User: The target is a bacterial Fis family transcriptional regulator, possibly just one domain of it, and the binder is a nanobody.

Target: MRNRLKNALSLMDCQTTESLISQFLPHCFSRSSLSALAVMVLSPRDNRLLSYSVDYAQPQVTTGLLDTDASDIRQPLVQVTFSRTPTCWENLSQGSHLEDSSLKTFIRGLPANTGIHGFPFCDHEGKPAGAICRLGTDLSHKEHEKGMTAIYYRIFCHHYGTLTRRMQIRTQNQQLHKLLQLAQEKERRLEAMMTHTMVTPALSQVSAPDLSGISDLTEALDRYESDILTYRMQADNDDLKEVATKLNMSKRALVYKLKKYGYLS

Starting design: QVQLVESGGGLVQAGGSLRLSCAASRSDFIVLYMGWYRQAPGKQRELVADIPEDGSTKYADSVKGRFTIARDNAKNTAYLQMNSLKPEDTAVYYCNAFVQGDYSRNLWGQGTQVTVSS

In silico complex, binder last:
């Protein structure tokens, strides 16, 4: 009793829903007389039920064998998942429309009188999240409510809800971090735009340049040189000799710089 | 204990009509799904028609245009109107329902015989 209770509580050490399912399924199946044990997980974005299962042929957890469209309300696994109460189907081989379904294919490897006892579970908000599905013969609709089986199922369902809450909080934090990064980037761009606006007016008439915003010395010097040359060319009516003389540079050097900055073709 | 009771079967000439009824024995359950299946001798049980709670009816191709399913939620009863019956419609007809209560259950009726003579 004490060691089995400790093993059941170890499910609460799982940090993801996938690891919880991976510990739950083999442990509970190996202690059962079931033909198979599955956990169906609702993926609401894709509107699908995704399956994790174990059986005699596949004692390791296998994914995808029972995957189905969550909108197929005639499918027993969909009915179990959305029923909100434990669900019993005594014999799946008759009376269900299972043609071309994953469930029909799956039960072919099981005894002909195989039934299902489903136990739906919810997320942290009380919305349908999936179901534990027991497959076997001679199932009792109350078997999962007795002894250590009931304890494992209740711990699974409780901790599943805890993990979905943690996943939601993590997603919200990531979204908040992205919004903060965008706000910081917008703030930096605005500051950069205000700095460039102040520099441009300063060339027209007086202000000392704001040196604190310079991050590339070559680019800053080229910009300032370009503004000086443009102003002098306009002021002296594009007279290359006069501009070169006033700036104390050779005519050839002036022409080279004017071509470099696009003033001359 | 909820049980499903079928009625309305019998012997009919080809081209004739029958109306099957399926009633849940208690009205304090919510019936989420009701359907009719049939099984001819030596064949597997097959869906004939169903009517989930949302009213999205489905019919087997072999009965489209001839059979109509309806439900009366106040009585927890489904009806299958079978028109233009053919000898190949001869089978035992079973009611199936998914009922919600303290424990949800998929239930079967005991079946009603429909025989269509040529």
């Amino acid at each position: 009793m004490r060691n089995r209770l400790k093993n059941a509580l170890s499910l609460m050490d799982c940090q993801t829903t996938e690891s919880l399912i991976s510990q739950f399924l083999p442990h509970c199946f190996s202690r059962s007389s079931l033909s198979a044990l599955a956990v169906m997980v609702l993926s609401p974005r894709d509107n699908r039920l995704l399956s994790y299962s174990v059986d005699y042929a596949q004692p390791q957890v296998t994914t995808g064998l029972l995957d189905t469209d969550a909108s197929d309300i005639r499918q027993p696994l969909v009915q179990v998942t959305f029923s909100r109460t434990p669900t019993c189907w005594e014999n799946l081989s008759q009376g269900s429309h299972l043609e071309d379904s994953s469930l029909k294919t799956f039960i072919r490897g099981l005894p002909a009188n195989t039934g299902i006892h489903g136990f739906p579970f919810c997320d942290h908000e009380g919305k349908p999240a999936g179901a534990i599905c027991r497959l076997g013969t001679d199932l009792s609709h109350k078997e999962h409510e007795k002894g250590m089986t009931a304890i494992y199922y209740r711990i699974f369902c409780h901790h599943y809800g805890t993990l979905t809450r943690r996943m939601q909080i993590r997603t919200q934090n990531q979204q908040l971090h992205k919004l903060l990064q965008l706000a910081q980037e917008k703030e930096r761009r605005l500051e950069a735009m205000m700095t460039h606006t102040m520099v441009t007016p300063a060339l027209s008439q007086v202000s000392a340049p704001d040196l604190s915003g310079i991050s590339d010395l070559t680019e800053a010097l080229d910009r300032y040189e370009s503004d000086i040359l443009t102003y002098r060319m306009q002021a002296d009516n594009d007279d290359l000799k006069e501009v070169a003389t006033k700036l104390n540079m050779s005519k050839r050097a002036l022409v080279y710089k004017l071509k470099k900055y696009g003033y001359l073709s | 204990q909820v049980q499903l009771v079928e009625s309305g079967g019998g012997l009919v000439q080809a081209g004739g009509s029958l109306r099957l009824s399926c009633a849940a024995s208690r009205s304090d359950f919510i019936v989420l799904y009701m359907g009719w299946y049939r099984q001819a001798p030596g064949k597997q049980r097959e869906l004939v028609a169903d009517i989930p709670e949302d009213g999205s009816t489905k019919y087997a191709d072999s009965v489209k245009g001839r059979f109509t399913i309806a439900r009366d939620n106040a009585k927890n009863t489904a009806y299958l109107q079978m028109n233009s019956l053919k000898p190949e419609d001869t089978a035992v007809y079973y009611c199936n329902a998914f009922v919600q209560g303290d424990y949800s259950r998929n239930l079967w009726g005991q079946g009603t015989q429909v025989t269509v003579s040529s």

How does the nanobody sit?

Reply: Every structure and binding verdict here comes from computation, with no measurement behind it. Numbering is sequential along each chain, rather than by an antibody scheme.

The binder's CDR3 runs along a target strand, with Ser104 and Asn106 making backbone hydrogen bonds to the target's Cys88. Binder Phe98 rests against target Gln79, Ser83 and Thr87. Nearby, binder Tyr33, Asp50, Pro52 and Lys58 surround Arg74 in a target loop, while the framework meets target Gly95 and Ser96. This design is the reference until a mutant displaces it.

User: What does N106Y do in CDR3?

Reply: The modelled interface deteriorates sharply. Asn106 pairs its backbone with target Cys88 and lies against Trp89, but the tyrosine mutant has no reliable placement. Tyrosine can make the same backbone bonds, so the likely trouble is fitting its ring beside the strand.

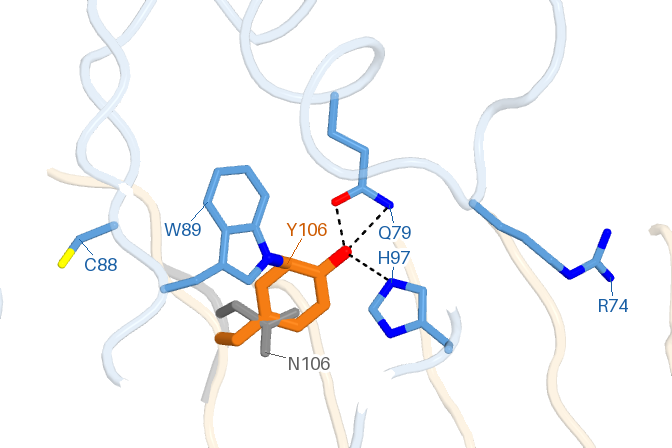
N106Y with target Cys88 and Trp89 among the residues drawn; in close-ups the old side chain is gray, the new one orange and the target blue. Throughout, dashed lines are the polar contacts of just the one model drawn; the text goes by what most predictions agree on, which may be fewer bonds.

User: And G101D, in the same loop?

Reply: It is predicted to bind much worse. Gly101 only grazes target Thr85, and with aspartate the docking becomes uncertain. So faint a contact explains little, though the loop may need a backbone shape that glycine adopts easily.

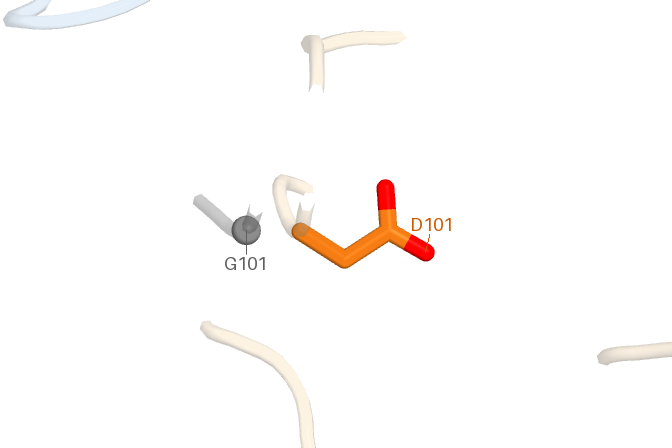
G101D, with no target residue close enough to draw.

User: What about Y33D in CDR1?

Reply: This mutant underperforms badly in silico. Tyr33 lies against target Arg74, whereas the aspartate version finds no convincing position. A negative charge near arginine sounds attractive, but it probably cannot replace a nonpolar packing surface.

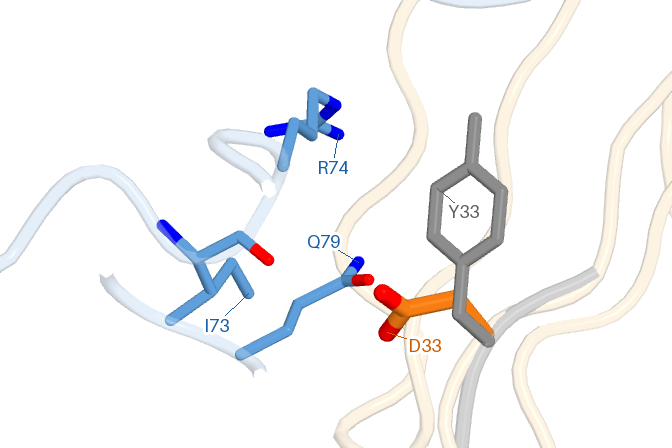
Y33D laid onto the reference pose, with target Ile73, Arg74 and Gln79.

User: How does D50T in CDR2 fare?

Reply: It is expected to be a far weaker binder. Asp50 packs against target Arg74 and forms a salt bridge with it. Neutral threonine cannot supply that charge pairing, which plausibly explains why no dependable complex emerges.

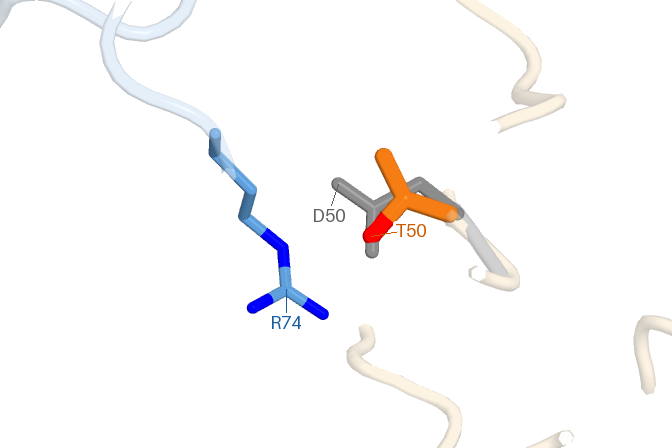
D50T laid onto the reference pose, with target Arg74.

User: What if F98V and R105E are made together in CDR3?

Reply: The pair is computed to be unfavorable, and the mutant's placement is uncertain. Valine offers less surface than Phe98 to the target's Gln79, Ser83 and Thr87. Arg105 forms a salt bridge with target Glu90, which a glutamate would tend to repel. Either change could be responsible.

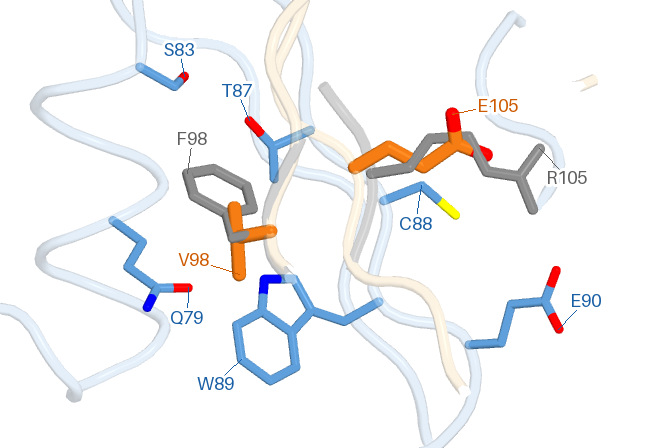
F98V and R105E laid onto the reference pose, with target Gln79, Ser83, Thr87 and Glu90 among the residues drawn.

User: What happens with L32K in CDR1?

Reply: The modelled interface improves, and this mutant becomes the reference. Neither leucine nor lysine holds a steady contact with the target, and binder Phe98 even loses its packing on target Ser83. The contacts do not explain the gain.

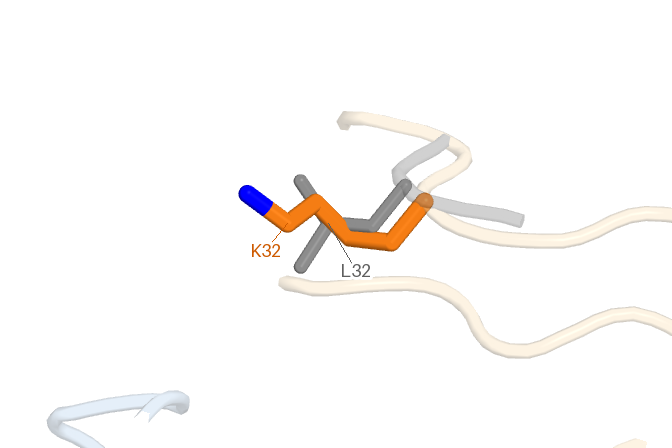
L32K, with no target residue near enough to show.

User: With Lys32 in place, what does Y33R do?

Reply: It is predicted to bind far worse. In this reference Tyr33 just brushes target Arg74 and Gln79, yet arginine leaves the complex poorly defined. Bringing another positive charge near Arg74 may be the cost.

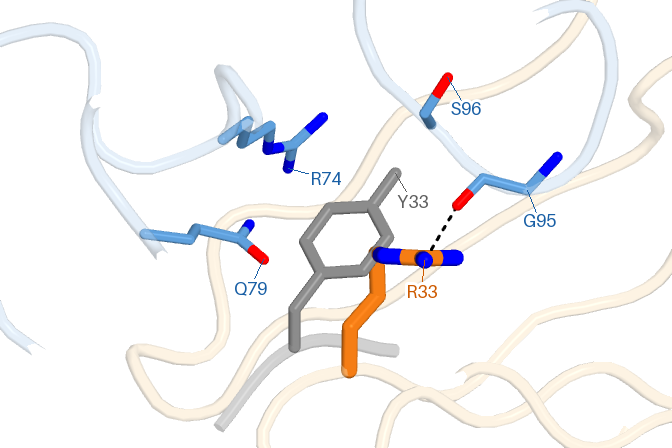
Y33R with target Arg74, Gln79, Gly95 and Ser96.

User: How about P52Y in CDR2 with D102F in CDR3?

Reply: The modelled interface deteriorates greatly, with no trustworthy arrangement left. Pro52 nestles against target Ile73 and Arg74, while Asp102 skims Thr85 and Pro86. Either aromatic ring might crowd its site, and losing proline could loosen CDR2, but the effects cannot be separated.

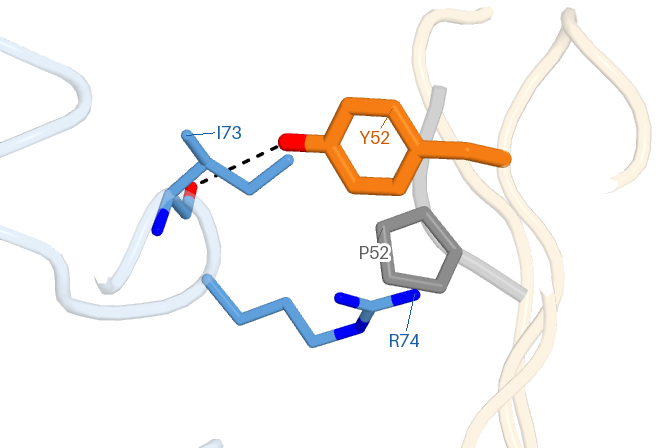
P52Y with target Ile73 and Arg74.

User: And D54T in CDR2 with Y103K in CDR3?

Reply: Together they are computed to be highly unfavorable. Asp54 packs against target Ile73, while Tyr103 touches target Pro86 and Cys88 and hydrogen-bonds to His117. The mutant has no settled binding mode. Lysine may suit that partly nonpolar patch poorly, although the threonine could also contribute.

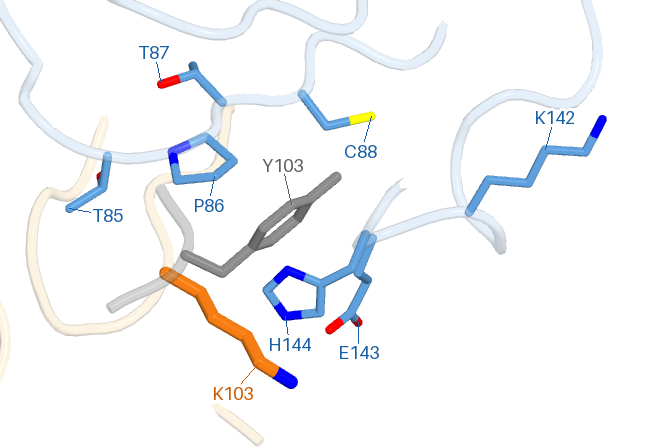
Y103K laid onto the reference pose, with target Thr85, Pro86, Thr87 and Cys88 among the residues drawn.

User: What does R105Y do in CDR3?

Reply: It outperforms the reference in silico and takes its place, keeping Lys32. Arg105's salt bridge to target Glu90 gives way to Tyr105 packing on target Cys88, while binder Tyr103 loses its own contact with that cysteine. The salt bridge appears dispensable when a ring can lie against the strand.

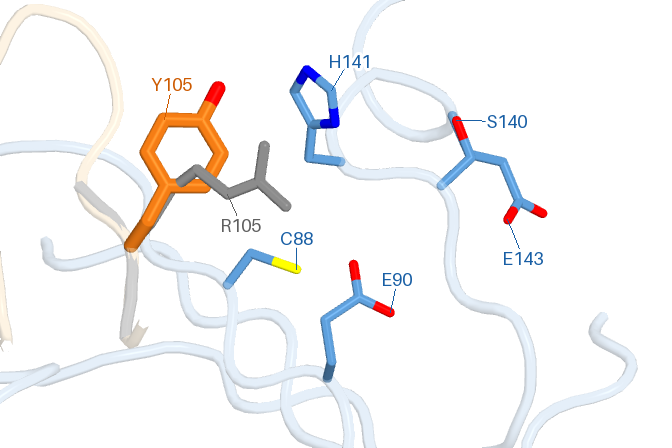
R105Y with target Cys88, Glu90, Ser140, His141 and Glu143.

User: How does D54I in CDR2 compare with that reference?

Reply: It is expected to be a weaker binder. Aspartate and isoleucine both make only glancing contact with target Ile73, so the hydrophobic side chain gains no real packing. Binder Pro52 also loses contact with target Arg74, which may reflect a shift in CDR2.

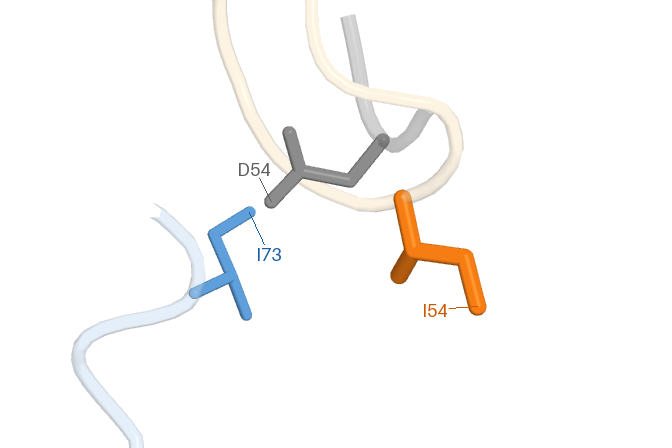
D54I with target Ile73.

User: What about Y33R now that Tyr105 is present?

Reply: It underperforms by a wide margin in silico. Here Tyr33 packs against target His97 and hydrogen-bonds to it, while the arginine mutant again cannot be placed with confidence. With the aspartate result, this suggests that position 33 tolerates either charge poorly.

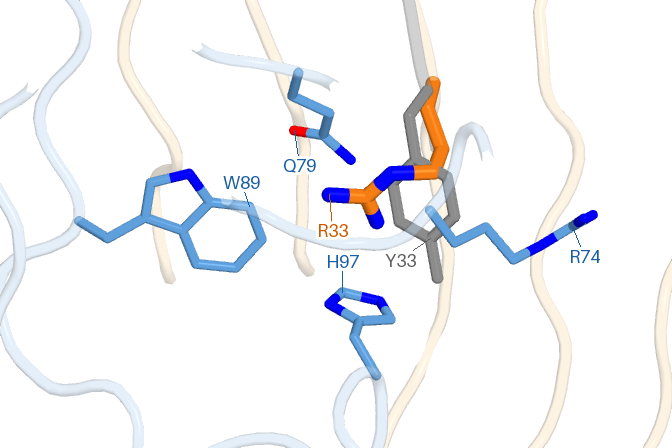
Y33R with target Arg74, Gln79, Trp89 and His97.

User: And N96D, at the base of the binder's CDR3?

Reply: This mutant is predicted to bind worse. Asn96 lightly touches target His97, and aspartate has no lasting target contact. Binder Phe98 gains packing on target Trp89, but Tyr103 loses a hydrogen bond to target His141's backbone and Tyr105 leaves target Cys88. The new charge may disturb how CDR3 lies.

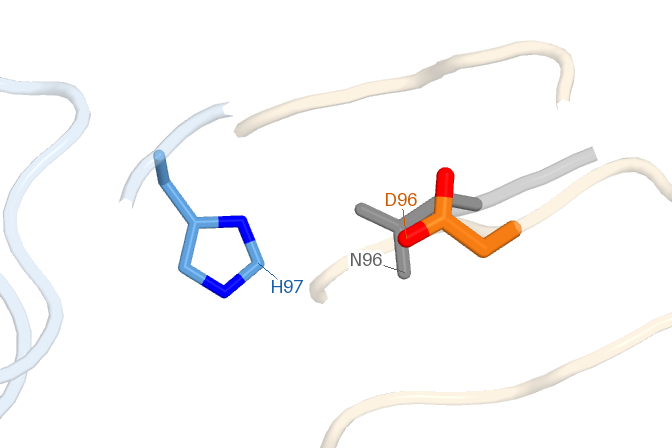
N96D with target His97.

User: How do P52W and T57E, both in CDR2, fare?

Reply: They are computed to be very unfavorable. Pro52 sits against target Ile73 and Arg74, and Thr57 scarcely reaches Arg74, but the mutant has no clear docking position. Tryptophan, like tyrosine before it, may be too bulky here, though neither ring is tested alone.

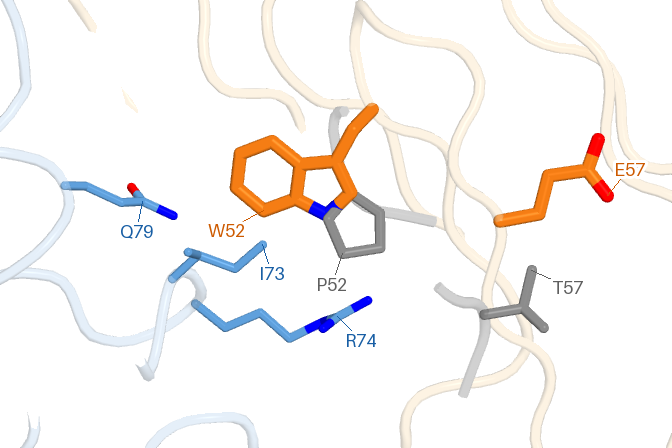
P52W and T57E with target Ile73, Arg74 and Gln79.

User: What comes of Y33L in CDR1 with Y103I in CDR3?

Reply: The modelled interface improves, making this the reference, with Lys32 and Tyr105 retained. Leu33 packs on target Arg74, whereas Tyr33 engages His97, and binder Pro52 loses its Arg74 contact. Ile103 merely grazes target Thr85, Pro86 and Cys88, giving up tyrosine's packing on Pro86 and His141 and its hydrogen bonds to His141 and Glu145.

Those bonds are evidently not essential in the model. Smaller nonpolar side chains may let the binder seat better, but neither change can be credited alone.

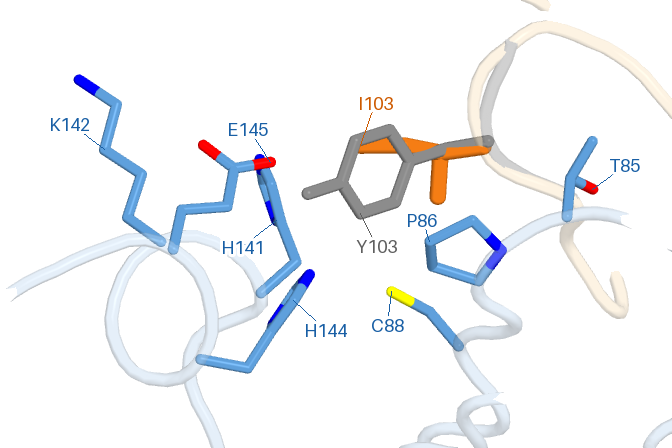
Y103I with target Thr85, Pro86, Cys88, His141 and Glu145 among the residues drawn.

User: What about D50E in CDR2 with S104G in CDR3?

Reply: This mutant is expected to be a much weaker binder, and its position is unresolved. Glutamate keeps Asp50's charge but may be too long for the same salt bridge to target Arg74. Ser104 hydrogen-bonds to target Thr85, packs on Thr87 and pairs its backbone with Pro86 and Cys88. Glycine removes its side chain and could loosen that pairing. Either change might account for the loss.

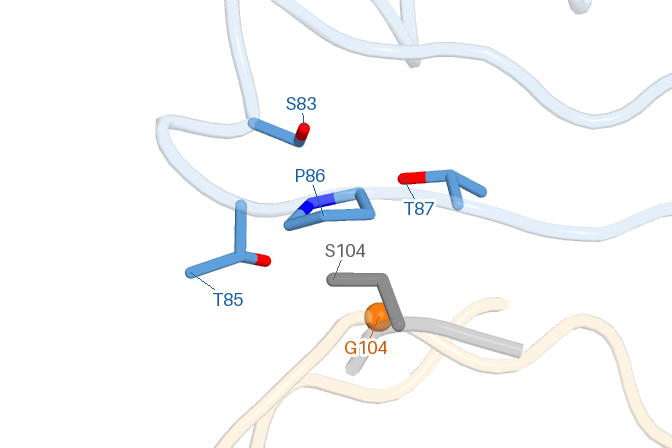
S104G with target Ser83, Thr85, Pro86 and Thr87.

User: Which design is best overall?

Reply: The one carrying L32K, Y33L, Y103I and R105Y. It is predicted to bind far better than the starting design, with moderate confidence in its modelled interface.

Final design: QVQLVESGGGLVQAGGSLRLSCAASRSDFIVKLMGWYRQAPGKQRELVADIPEDGSTKYADSVKGRFTIARDNAKNTAYLQMNSLKPEDTAVYYCNAFVQGDISYNLWGQGTQVTVSS

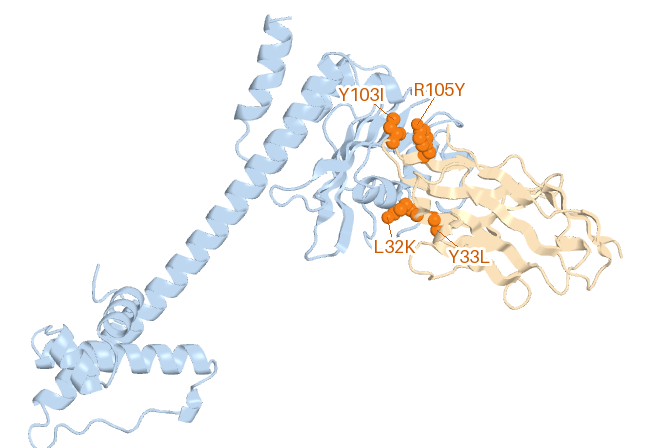
The whole final complex, with the target pale blue, the binder pale orange and the side chains that differ from the start as orange spheres.

User: So what does this target want from a binder?

Reply: The predictions favor two main anchors. Target Arg74 takes a short acidic partner, binder Asp50, with packing from Leu33 and Lys58 and compact Pro52 against neighboring Ile73. The target stretch from Thr85 to Trp89 takes backbone pairing from CDR3, through small polar Ser104 and Asn106, supported by flexible Gly101 and aromatic Phe98 and Tyr105. Framework Tyr37, Leu47 and Trp108 cover target Gln94 to His97, though no mutant tests them.

The predictions also favor uncharged, largely nonpolar side chains at binder positions 33 and 103, and lysine at 32 for reasons the contacts leave open. They argue against charge at 33, aspartate at 96 or 101, isoleucine at 54, a large ring at 106 and removing Asp50's charge. Bulky rings at 52, lysine at 103 and glycine at 104 also look risky, although each is seen only alongside another change.